# Side-chain swaps in a minibinder against a CENP-V/GFA domain protein

The target was a CENP-V/GFA domain-containing protein from Aspergillaceae, possibly a single domain of it, and the binder was a 74-residue minibinder. All structures and outcomes here are computed predictions, untested by experiment.

Target sequence: MATLLTGACLCQKITYRVDLPATDPLPQVILCHCTSCKRYTGSAFSSNIVVPRSALVYTTGSPKLYLGHSDRGPQVRRQFCADCGTPFTSQPGDADEIIIIKTGTLDEESRARCGQLGQEIWCRSKDEGGEDSEDASQSALIVSTN

Starting design: NKNLSPEESRKLFQKIKKLLKDLENEVAKEITDELKKKGKADKEEEDKVAKFLSEKRNRILLSVYMRILPMYSF

Structure prediction before any mutation:
Amino acid sequence: MATLLTGACLCQKITYRVDLPATDPLPQVILCHCTSCKRYTGSAFSSNIVVPRSALVYTTGSPKLYLGHSDRGPQVRRQFCADCGTPFTSQPGDADEIIIIKTGTLDEESRARCGQLGQEIWCRSKDEGGEDSEDASQSALIVSTN
Amino acid sequence: NKNLSPEESRKLFQKIKKLLKDLENEVAKEITDELKKKGKADKEEEDKVAKFLSEKRNRILLSVYMRILPMYSF
Repeated sequence: MATLLTGACLCQKITYRVDLPATDPLPQVILCHCTSCKRYTGSAFSSNIVVPRSALVYTTGSPKLYLGHSDRGPQVRRQFCADCGTPFTSQPGDADEIIIIKTGTLDEESRARCGQLGQEIWCRSKDEGGEDSEDASQSALIVSTN
Repeated sequence: NKNLSPEESRKLFQKIKKLLKDLENEVAKEITDELKKKGKADKEEEDKVAKFLSEKRNRILLSVYMRILPMYSF
């Protein structure tokens, strides 16, 4: 049985689904501390899952596209709800086979299924309370329990 | 890997993407040519082959992307 995740914006005018093969593990959460994530989500960091772009289908409505830049590398495509501002996705311009979904837009049951933290990136830009890192690789395994 | 700059890692990802696309095209051609020899080629079957191969390519690229994730920004 394939895995189905669903989500929506704050105003509910845009909804989506993610269909993953039953053989795929559930996506792990990735935290990103880059400046662009902070601005885009209005948060100290973004919480994300990464899935194949082909797995994501907007089922109601259509998001607006913003073409912006990241703290590193190429232009980043960002899709959000033009009515309520909810940020749905990021997608690097040179990796259009994947898409990064902001986990805050997942419906509650879907978000709970993806709650295991797998990686934390851009820790060098992490706000006060974290340690600075000179390592460009900022991945850390964090195991959380309810 | 850990010793590559973010730009070097992204360039490596693009090289892997190109190699997989070239391989996909080559395999698709070989399968299509074999189907034509057997009189079994039609547009529907060729489309199924193309879809199958592209899905396999994208799964591999996702796996690679997840290994170089810190070299990208969100």

The binder met the target with two helices and a C-terminal loop. From the first helix, Gln14 and Lys17 hydrogen-bonded to the target's Asp94, and Lys17 formed a salt bridge with its Glu97. The second helix laid Leu62, Tyr65, Met66 and Leu69 across a nonpolar surface that included the target's Ile30, Val50, Pro52, Pro92 and Ile98. In the loop, Tyr72 rested against the target's Pro92 and Asp94, while Phe74 settled among its Ile30, Cys32, Asn48, Val50, Ile100 and Ile121.

Each trial was compared with the working design, the best found up to that point.

## Trial 1: Lys17His + Pro70Ser

With Lys17His + Pro70Ser, predicted binding suffered. Lys17 had linked the first helix to the target's Asp94 and Glu97, and Pro70, ending the second helix, had leaned on the target's Ile121. The variant could not be placed on the target with confidence. Histidine is shorter than lysine and mostly uncharged, and serine lacks proline's rigid, nonpolar ring, so either swap could have been responsible. Both were dropped.

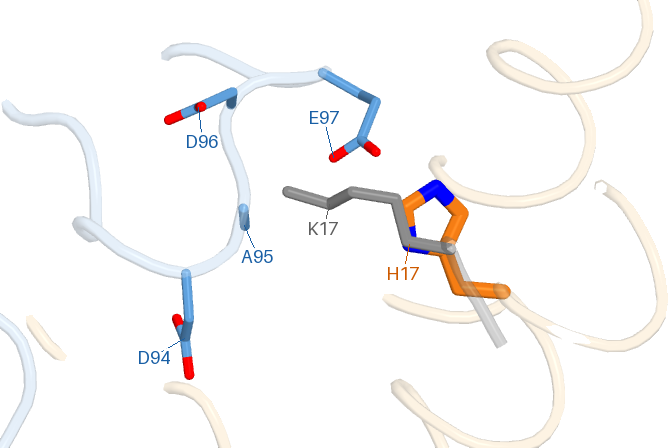
Lys17His beside the target's Asp94 and Glu97, with the old side chain in gray, the new one in orange and target residues in blue. Here and below, any dashes link polar atoms that lie close in one sampled model; the text follows the consensus of the predictions, so the two can differ.

## Trial 2: Asn58His

The Asn58His variant showed essentially unchanged binding in the prediction. On the second helix, asparagine had lain against the target's Glu97, and histidine did likewise. One polar group apparently served as well as the other, and Asn58 stayed.

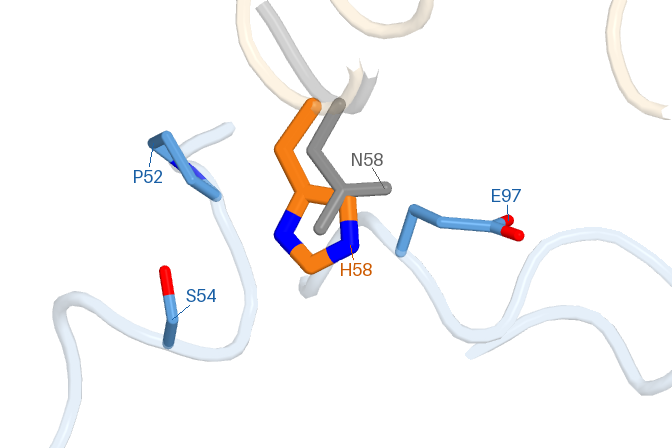
Asn58His with the target's Pro52, Ser54 and Glu97.

## Trial 3: Arg57Gln + Tyr72Asp

Computed binding for Arg57Gln + Tyr72Asp was about the same. On the second helix, Arg57 had only grazed the target's Glu97, and glutamine found no lasting partner. In the loop, aspartate gave up tyrosine's contacts with the target's Pro92, Asp94 and Trp122, merely brushing Gly73 and Val76.

The binder shifted, bringing its Ser73 onto the target's Pro92 and its Pro70 off Ile121. The new arrangement may have offset the losses, but neither swap was kept.

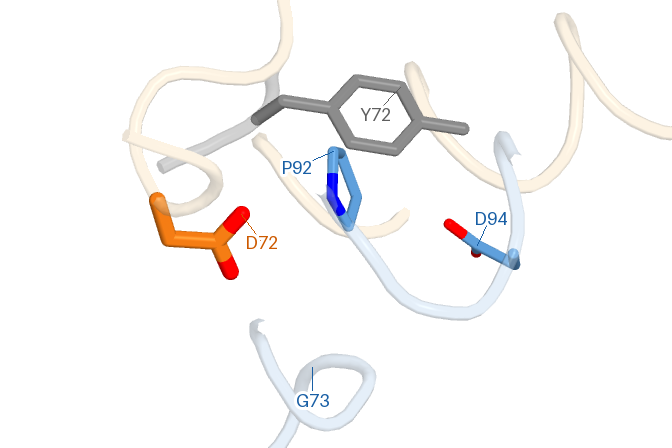
Tyr72Asp with the target's Gly73, Pro92 and Asp94.

## Trial 4: Ser73Gln

The binding outlook for Ser73Gln was likely neutral. Serine in this loop position had just reached the target's Cys34, and the longer glutamine skimmed Ser36, Ser70, Val76 and Trp122 without settling. Elsewhere, the binder's Arg10 gained a hydrogen bond to the backbone of the target's Arg72. The working design stood.

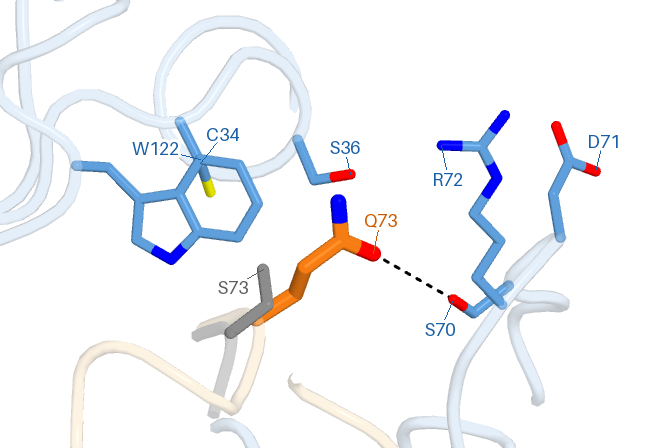
Ser73Gln near the target's Cys34, Ser36, Ser70 and Trp122.

## Trial 5: Ser73His

Under Ser73His, modelled binding was largely unaffected. The histidine ring made fuller contact with the target's Cys34 than serine had, while the binder's Gln14 fitted less closely against the target's Asp94. Filling more space at this position brought no net benefit, and serine remained.

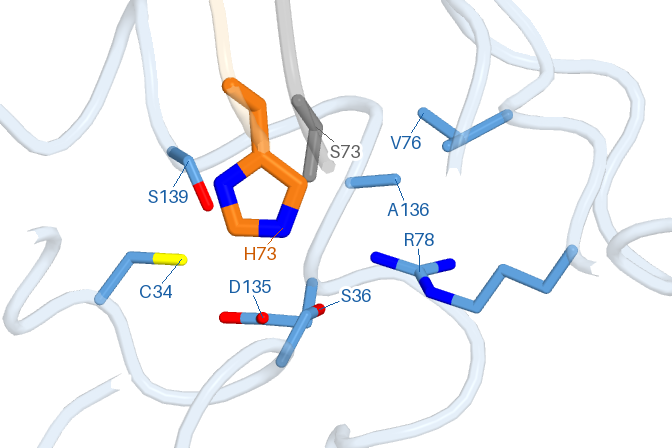
Ser73His near the target's Cys34, Ser36, Val76 and Arg78.

## Trial 6: Pro6Glu + Leu69Met

The Pro6Glu + Leu69Met variant showed much the same predicted binding. Position 6, early in the first helix, had no consistent partner before or after. On the second helix, the flexible methionine let go of the target's Ile30, which leucine had touched. That contact seemed dispensable, although the swaps were not tried separately. Neither was retained.

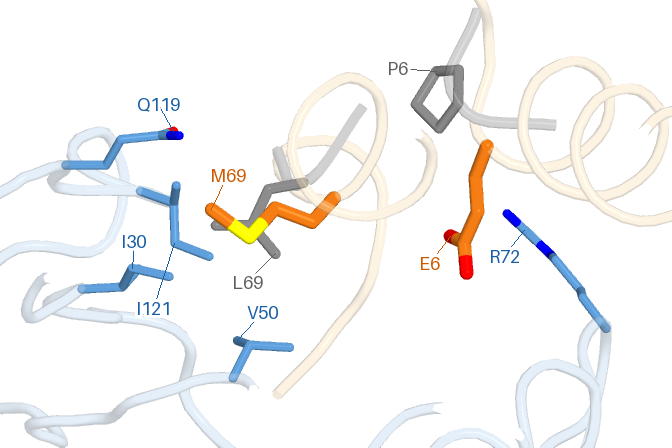
Leu69Met and Pro6Glu with the target's Ile30, Arg72, Gln119 and Ile121.

## Trial 7: Phe74Val

Calculation gave Phe74Val practically unaltered binding. At the binder's C-terminus, valine still reached the target's Cys32, Asn48, Ile100 and Ile121, but lost Ile30, Val50 and the backbone hydrogen bonds to Arg78 and Ser90. The binder's Tyr72 eased off the target's Asp94, and its Arg10 bonded to the backbone of the target's Arg72. A smaller nonpolar group apparently sufficed in this pocket, but with nothing gained, Phe74 stayed.

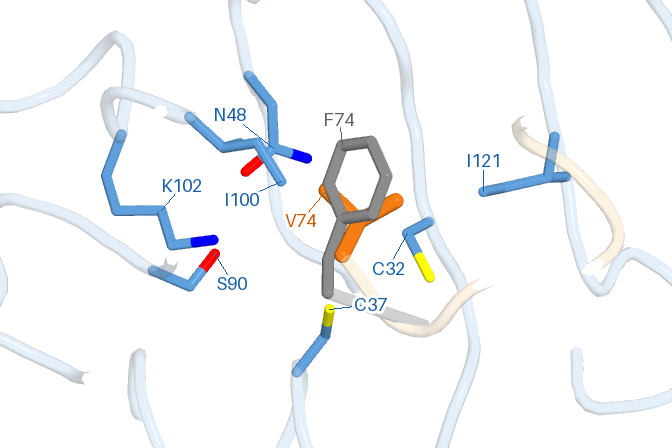
Phe74Val among the target's Cys32, Asn48, Ile100 and Ile121.

## Trial 8: Tyr65Leu

For Tyr65Leu, the binding forecast was roughly neutral. From the second helix, tyrosine had spanned the target's Val50, Pro92, Ala95 and Ile98, whereas leucine reached only Ala95 and Ile98. Shedding a polar hydroxyl in nonpolar surroundings may have balanced the smaller footprint. The swap was not adopted.

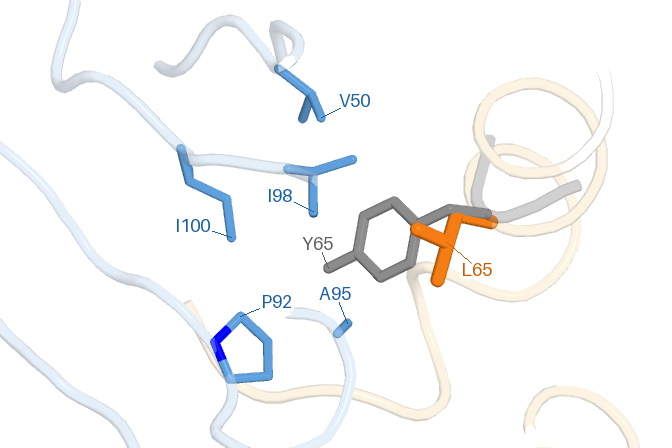
Tyr65Leu facing the target's Val50, Pro92, Ala95 and Ile98.

## Trial 9: Tyr65Phe

With Tyr65Phe, predicted binding improved. Phenylalanine kept tyrosine's contacts with the target's Val50, Pro92, Ala95 and Ile98. A hydroxyl is costly to bury without a partner, so the plain ring probably offered the same coverage without that penalty, whereas leucine had sacrificed coverage as well.

The binder's Arg10 also bonded to the backbone of the target's Arg72, but that bond had appeared in neutral trials too. Tyr65Phe entered the working design.

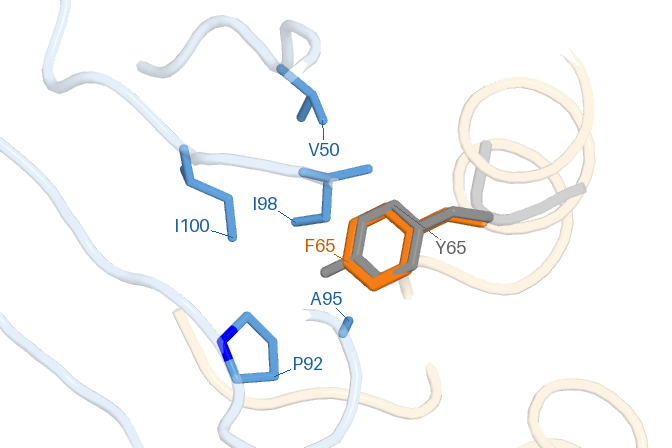
Tyr65Phe facing the target's Val50, Pro92, Ala95 and Ile98.

## Trial 10: Ile31Leu

The Ile31Leu variant showed no real change in computed binding. This position in the first helix lay away from the target with either side chain, so exchanging isomers offered the interface nothing. Ile31 was left in place.

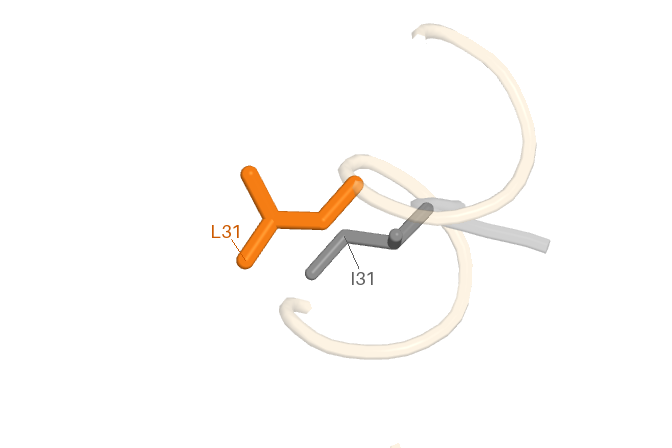
Ile31Leu, with no target residue close enough to be drawn.

## Trial 11: Leu61Ile

The computed result for Leu61Ile was tighter binding. Both side chains rested against the target's Glu97 from the second helix. Elsewhere, the binder's Leu69 gained contact with the target's Gln119, and its Phe13 parted from the target's Ala95. Isoleucine branches closer to the backbone and may have reseated the helix a little, but the contacts did not clearly explain the gain. The swap was carried forward.

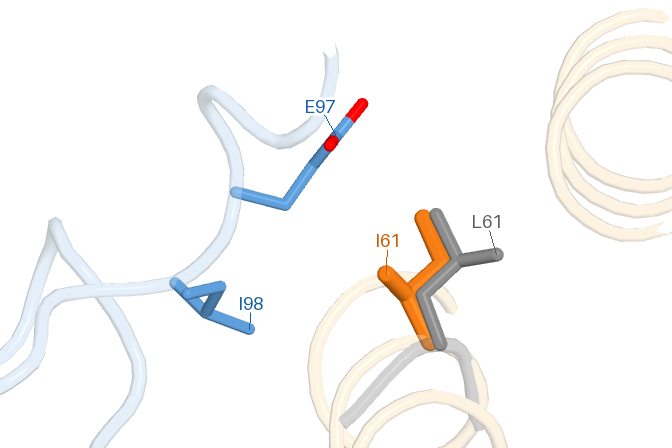
Leu61Ile beside the target's Glu97 and Ile98.

## Trial 12: Asn58His

The binding outlook for Asn58His, now alongside Phe65 and Ile61, was likely neutral. Histidine again took over asparagine's contact with the target's Glu97 and added nothing further. The nearby changes on the helix had created no preference for the ring, so Asn58 remained.

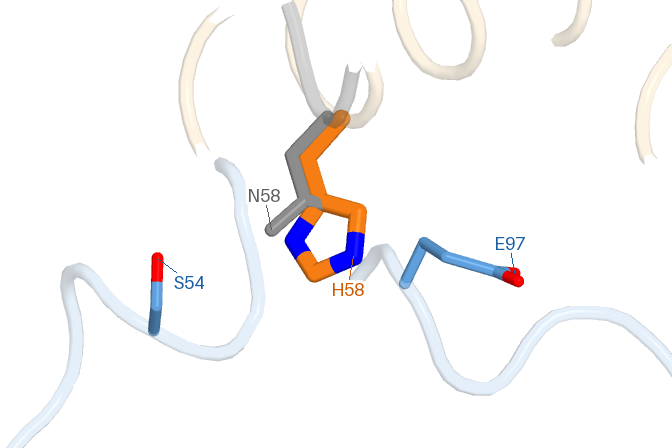
Asn58His with the target's Ser54 and Glu97.

## Trial 13: Leu62Thr + Phe74Trp

With Leu62Thr + Phe74Trp, expected binding was little affected. On the second helix, threonine preserved leucine's contacts with the target's Val50, Val51, Pro52 and Ile98. At the C-terminus, tryptophan kept phenylalanine's pocket contacts and backbone hydrogen bonds to the target's Ser90 and Lys102, and also reached Val50. Both sites seemed tolerant of size, though opposing effects could have cancelled. The pair was set aside.

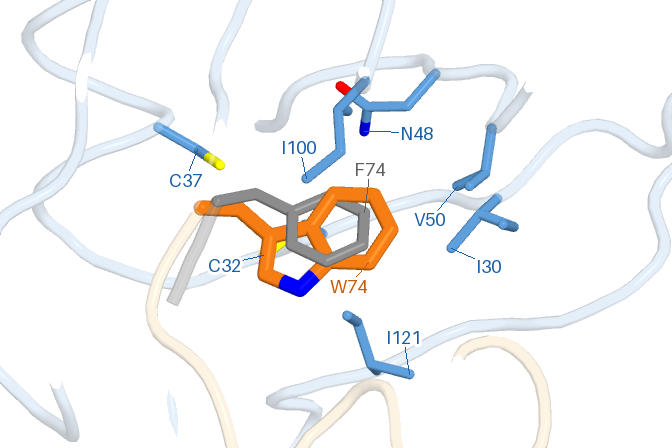
Phe74Trp among the target's Ile30, Cys32, Asn48, Val50, Ile100 and Ile121.

## Trial 14: Leu62Ile + Leu69Ala

The Leu62Ile + Leu69Ala variant showed improved binding in the prediction. Isoleucine met the same target residues as Leu62: Val50, Val51, Pro52 and Ile98. Leu69 had by now been touching the target's Ile30, Gln119 and Ile121, and alanine only grazed Gln119 and Ile121.

Elsewhere, the binder's Arg10 met the target's Pro74, its Glu55 met Pro21, and its Asn58 moved from Glu97 to Pro52. Less bulk at 69 or a different shape at 62 may have let the helix settle better, but neither swap could be credited alone. Both joined the working design.

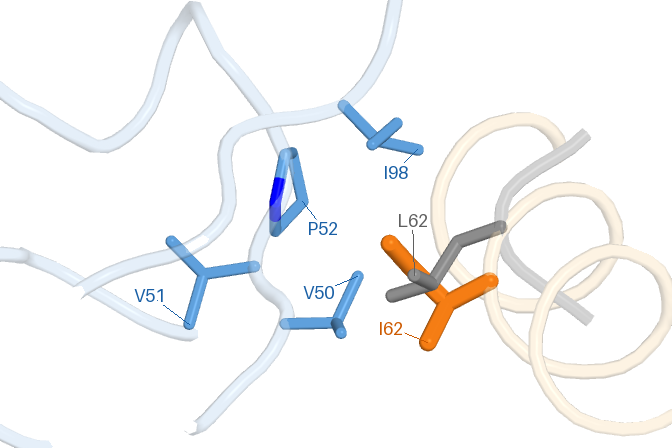
Leu62Ile against the target's Val50, Val51, Pro52 and Ile98.

## Trial 15: Pro6Gln + Tyr72Val

Computed binding for Pro6Gln + Tyr72Val was weaker. The binder's Pro6 had come to rest on the target's Arg72, a contact glutamine lost. Valine retained Tyr72's contact with the target's Pro92 and its backbone bond to Trp122, but lost Pro74 and Asp94, including the hydrogen bond to Asp94.

The binder's Gln14 also loosened against Asp94. A new salt bridge from its Arg10 to that residue, and added contacts from its Phe13 and Phe65, evidently did not compensate. Either swap might have contributed, and both were discarded.

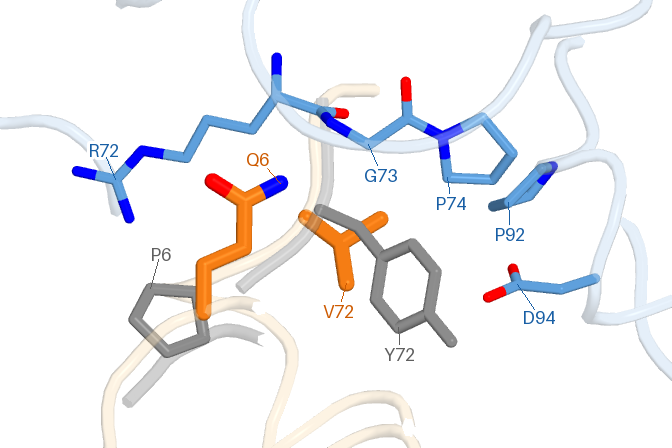
Tyr72Val and Pro6Gln with the target's Arg72, Pro74, Pro92 and Asp94.

## Trial 16: Glu55Lys + Phe65Trp

The predicted binding outlook for Glu55Lys + Phe65Trp was strongly negative. On the second helix, lysine lost glutamate's contact with the target's Pro21. Tryptophan kept phenylalanine's contacts with the target's Val50, Pro92 and Ile98 and added Ile100, while the binder's Phe13 regained Ala95.

However, the binder's Gln14 lost a hydrogen bond and close contact with the target's Asp94, and its Asn58 left Pro52. The larger ring may have wedged the partners apart, though the charge reversal at 55 could equally have mattered. Neither swap was kept.

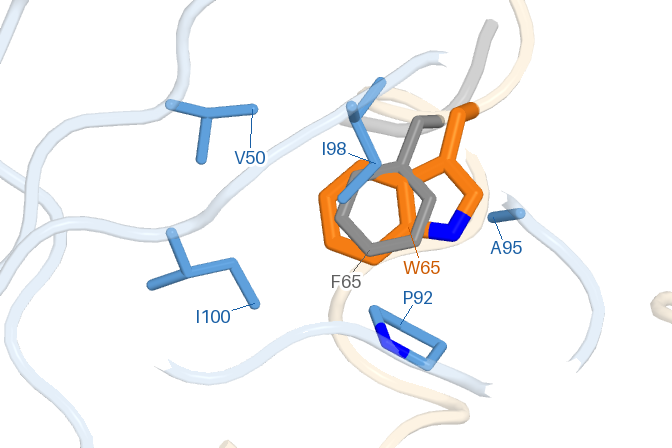
Phe65Trp facing the target's Val50, Pro92, Ile98 and Ile100.

## Trial 17: Ser73Leu

Under Ser73Leu, modelled binding was about the same. Leucine replaced serine's glancing contacts around the loop with firmer ones to the target's Cys34 and Trp122. As with glutamine and histidine, extra bulk earned nothing, suggesting that this side chain mattered little. Ser73 stayed.

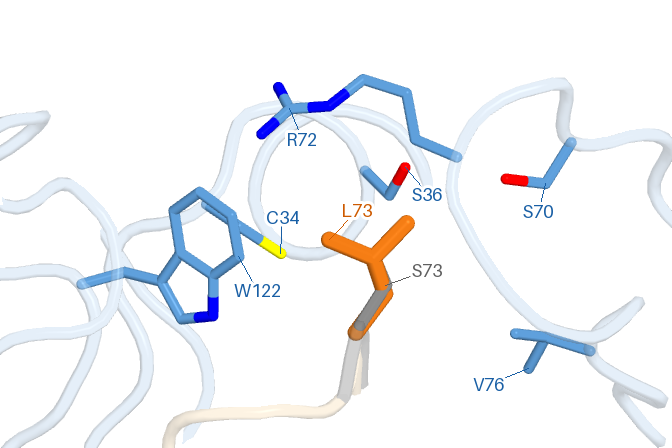
Ser73Leu near the target's Cys34, Ser36, Val76 and Trp122.

## Trial 18: Tyr72Lys

The Tyr72Lys variant showed sharply reduced binding in the prediction. Tyrosine had lain against the target's Pro74, Pro92 and Asp94, hydrogen-bonding to Asp94 and, through its backbone, to Trp122. Lysine only brushed the target's Val76, and the binder shifted. Its Gln14 lost a hydrogen bond to the target's Asp94 and its Asn58 lost one to Ser54, although its Phe13 and Phe65 gained contacts.

Tyrosine probably helped hold this pose, since both charged replacements were accompanied by a shift. The aspartate variant had escaped a penalty, but in an earlier design and with a second swap. Tyr72 was retained.

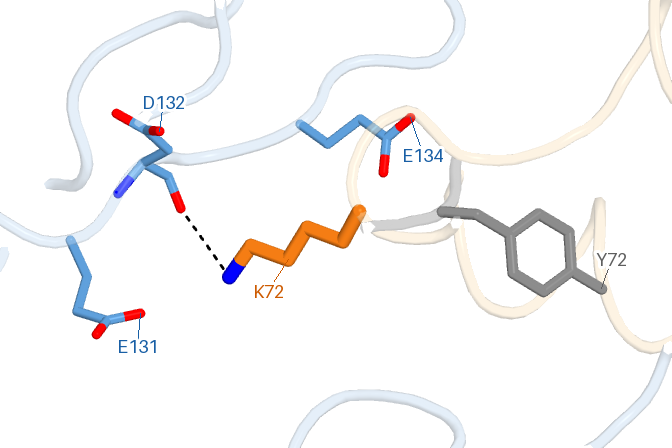
Tyr72Lys, with the old binder laid onto the new pose, near the target's Glu131, Asp132 and Glu134.

## The final design

The best design was that of trial 14, carrying Leu61Ile + Leu62Ile + Tyr65Phe + Leu69Ala, all on the second helix. Its predicted binding was far better than that of the starting design, and its interface was modelled with confidence.

Final sequence: NKNLSPEESRKLFQKIKKLLKDLENEVAKEITDELKKKGKADKEEEDKVAKFLSEKRNRIIISVFMRIAPMYSF

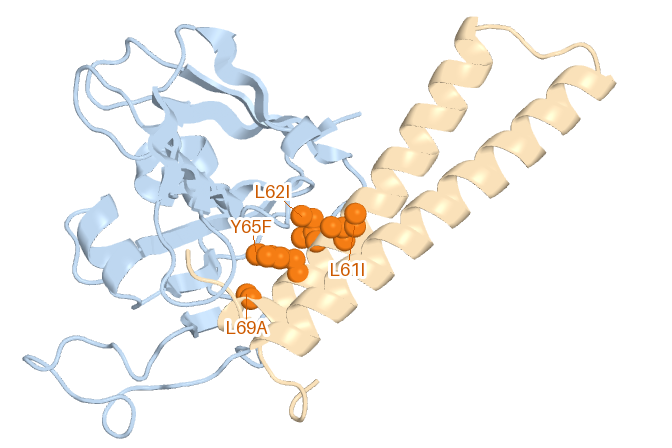
The whole final complex, with the target in pale blue, the binder in pale orange and side chains that differ from the start as orange spheres.

## What this target wants from a binder

The predictions favored a nonpolar second helix fitted to the target's Ile30, Val50, Pro52, Pro92 and Ile98. Phenylalanine at binder position 65 was preferred to tyrosine, and isoleucine at 61 to leucine. Isoleucine at 62 and alanine at 69 were favored as a pair. Met66 lay on the same surface but was never varied.

Around that core, the favored design engaged the target's Asp94 and Glu97 through Gln14, Lys17 and Tyr72, the last offering both a ring for the target's prolines and a hydrogen bond. The pocket around binder position 74 accepted nonpolar side chains from valine to tryptophan, while positions 31, 58 and 73 were indifferent to the swaps tried.

The clearest thing to avoid was lysine at 72. The predictions also disfavored Glu55Lys + Phe65Trp, Pro6Gln + Tyr72Val and Lys17His + Pro70Ser, each only as a pair. Overall, they favored modest changes of shape and polarity that preserved the hold on the target's Asp94, rather than added bulk.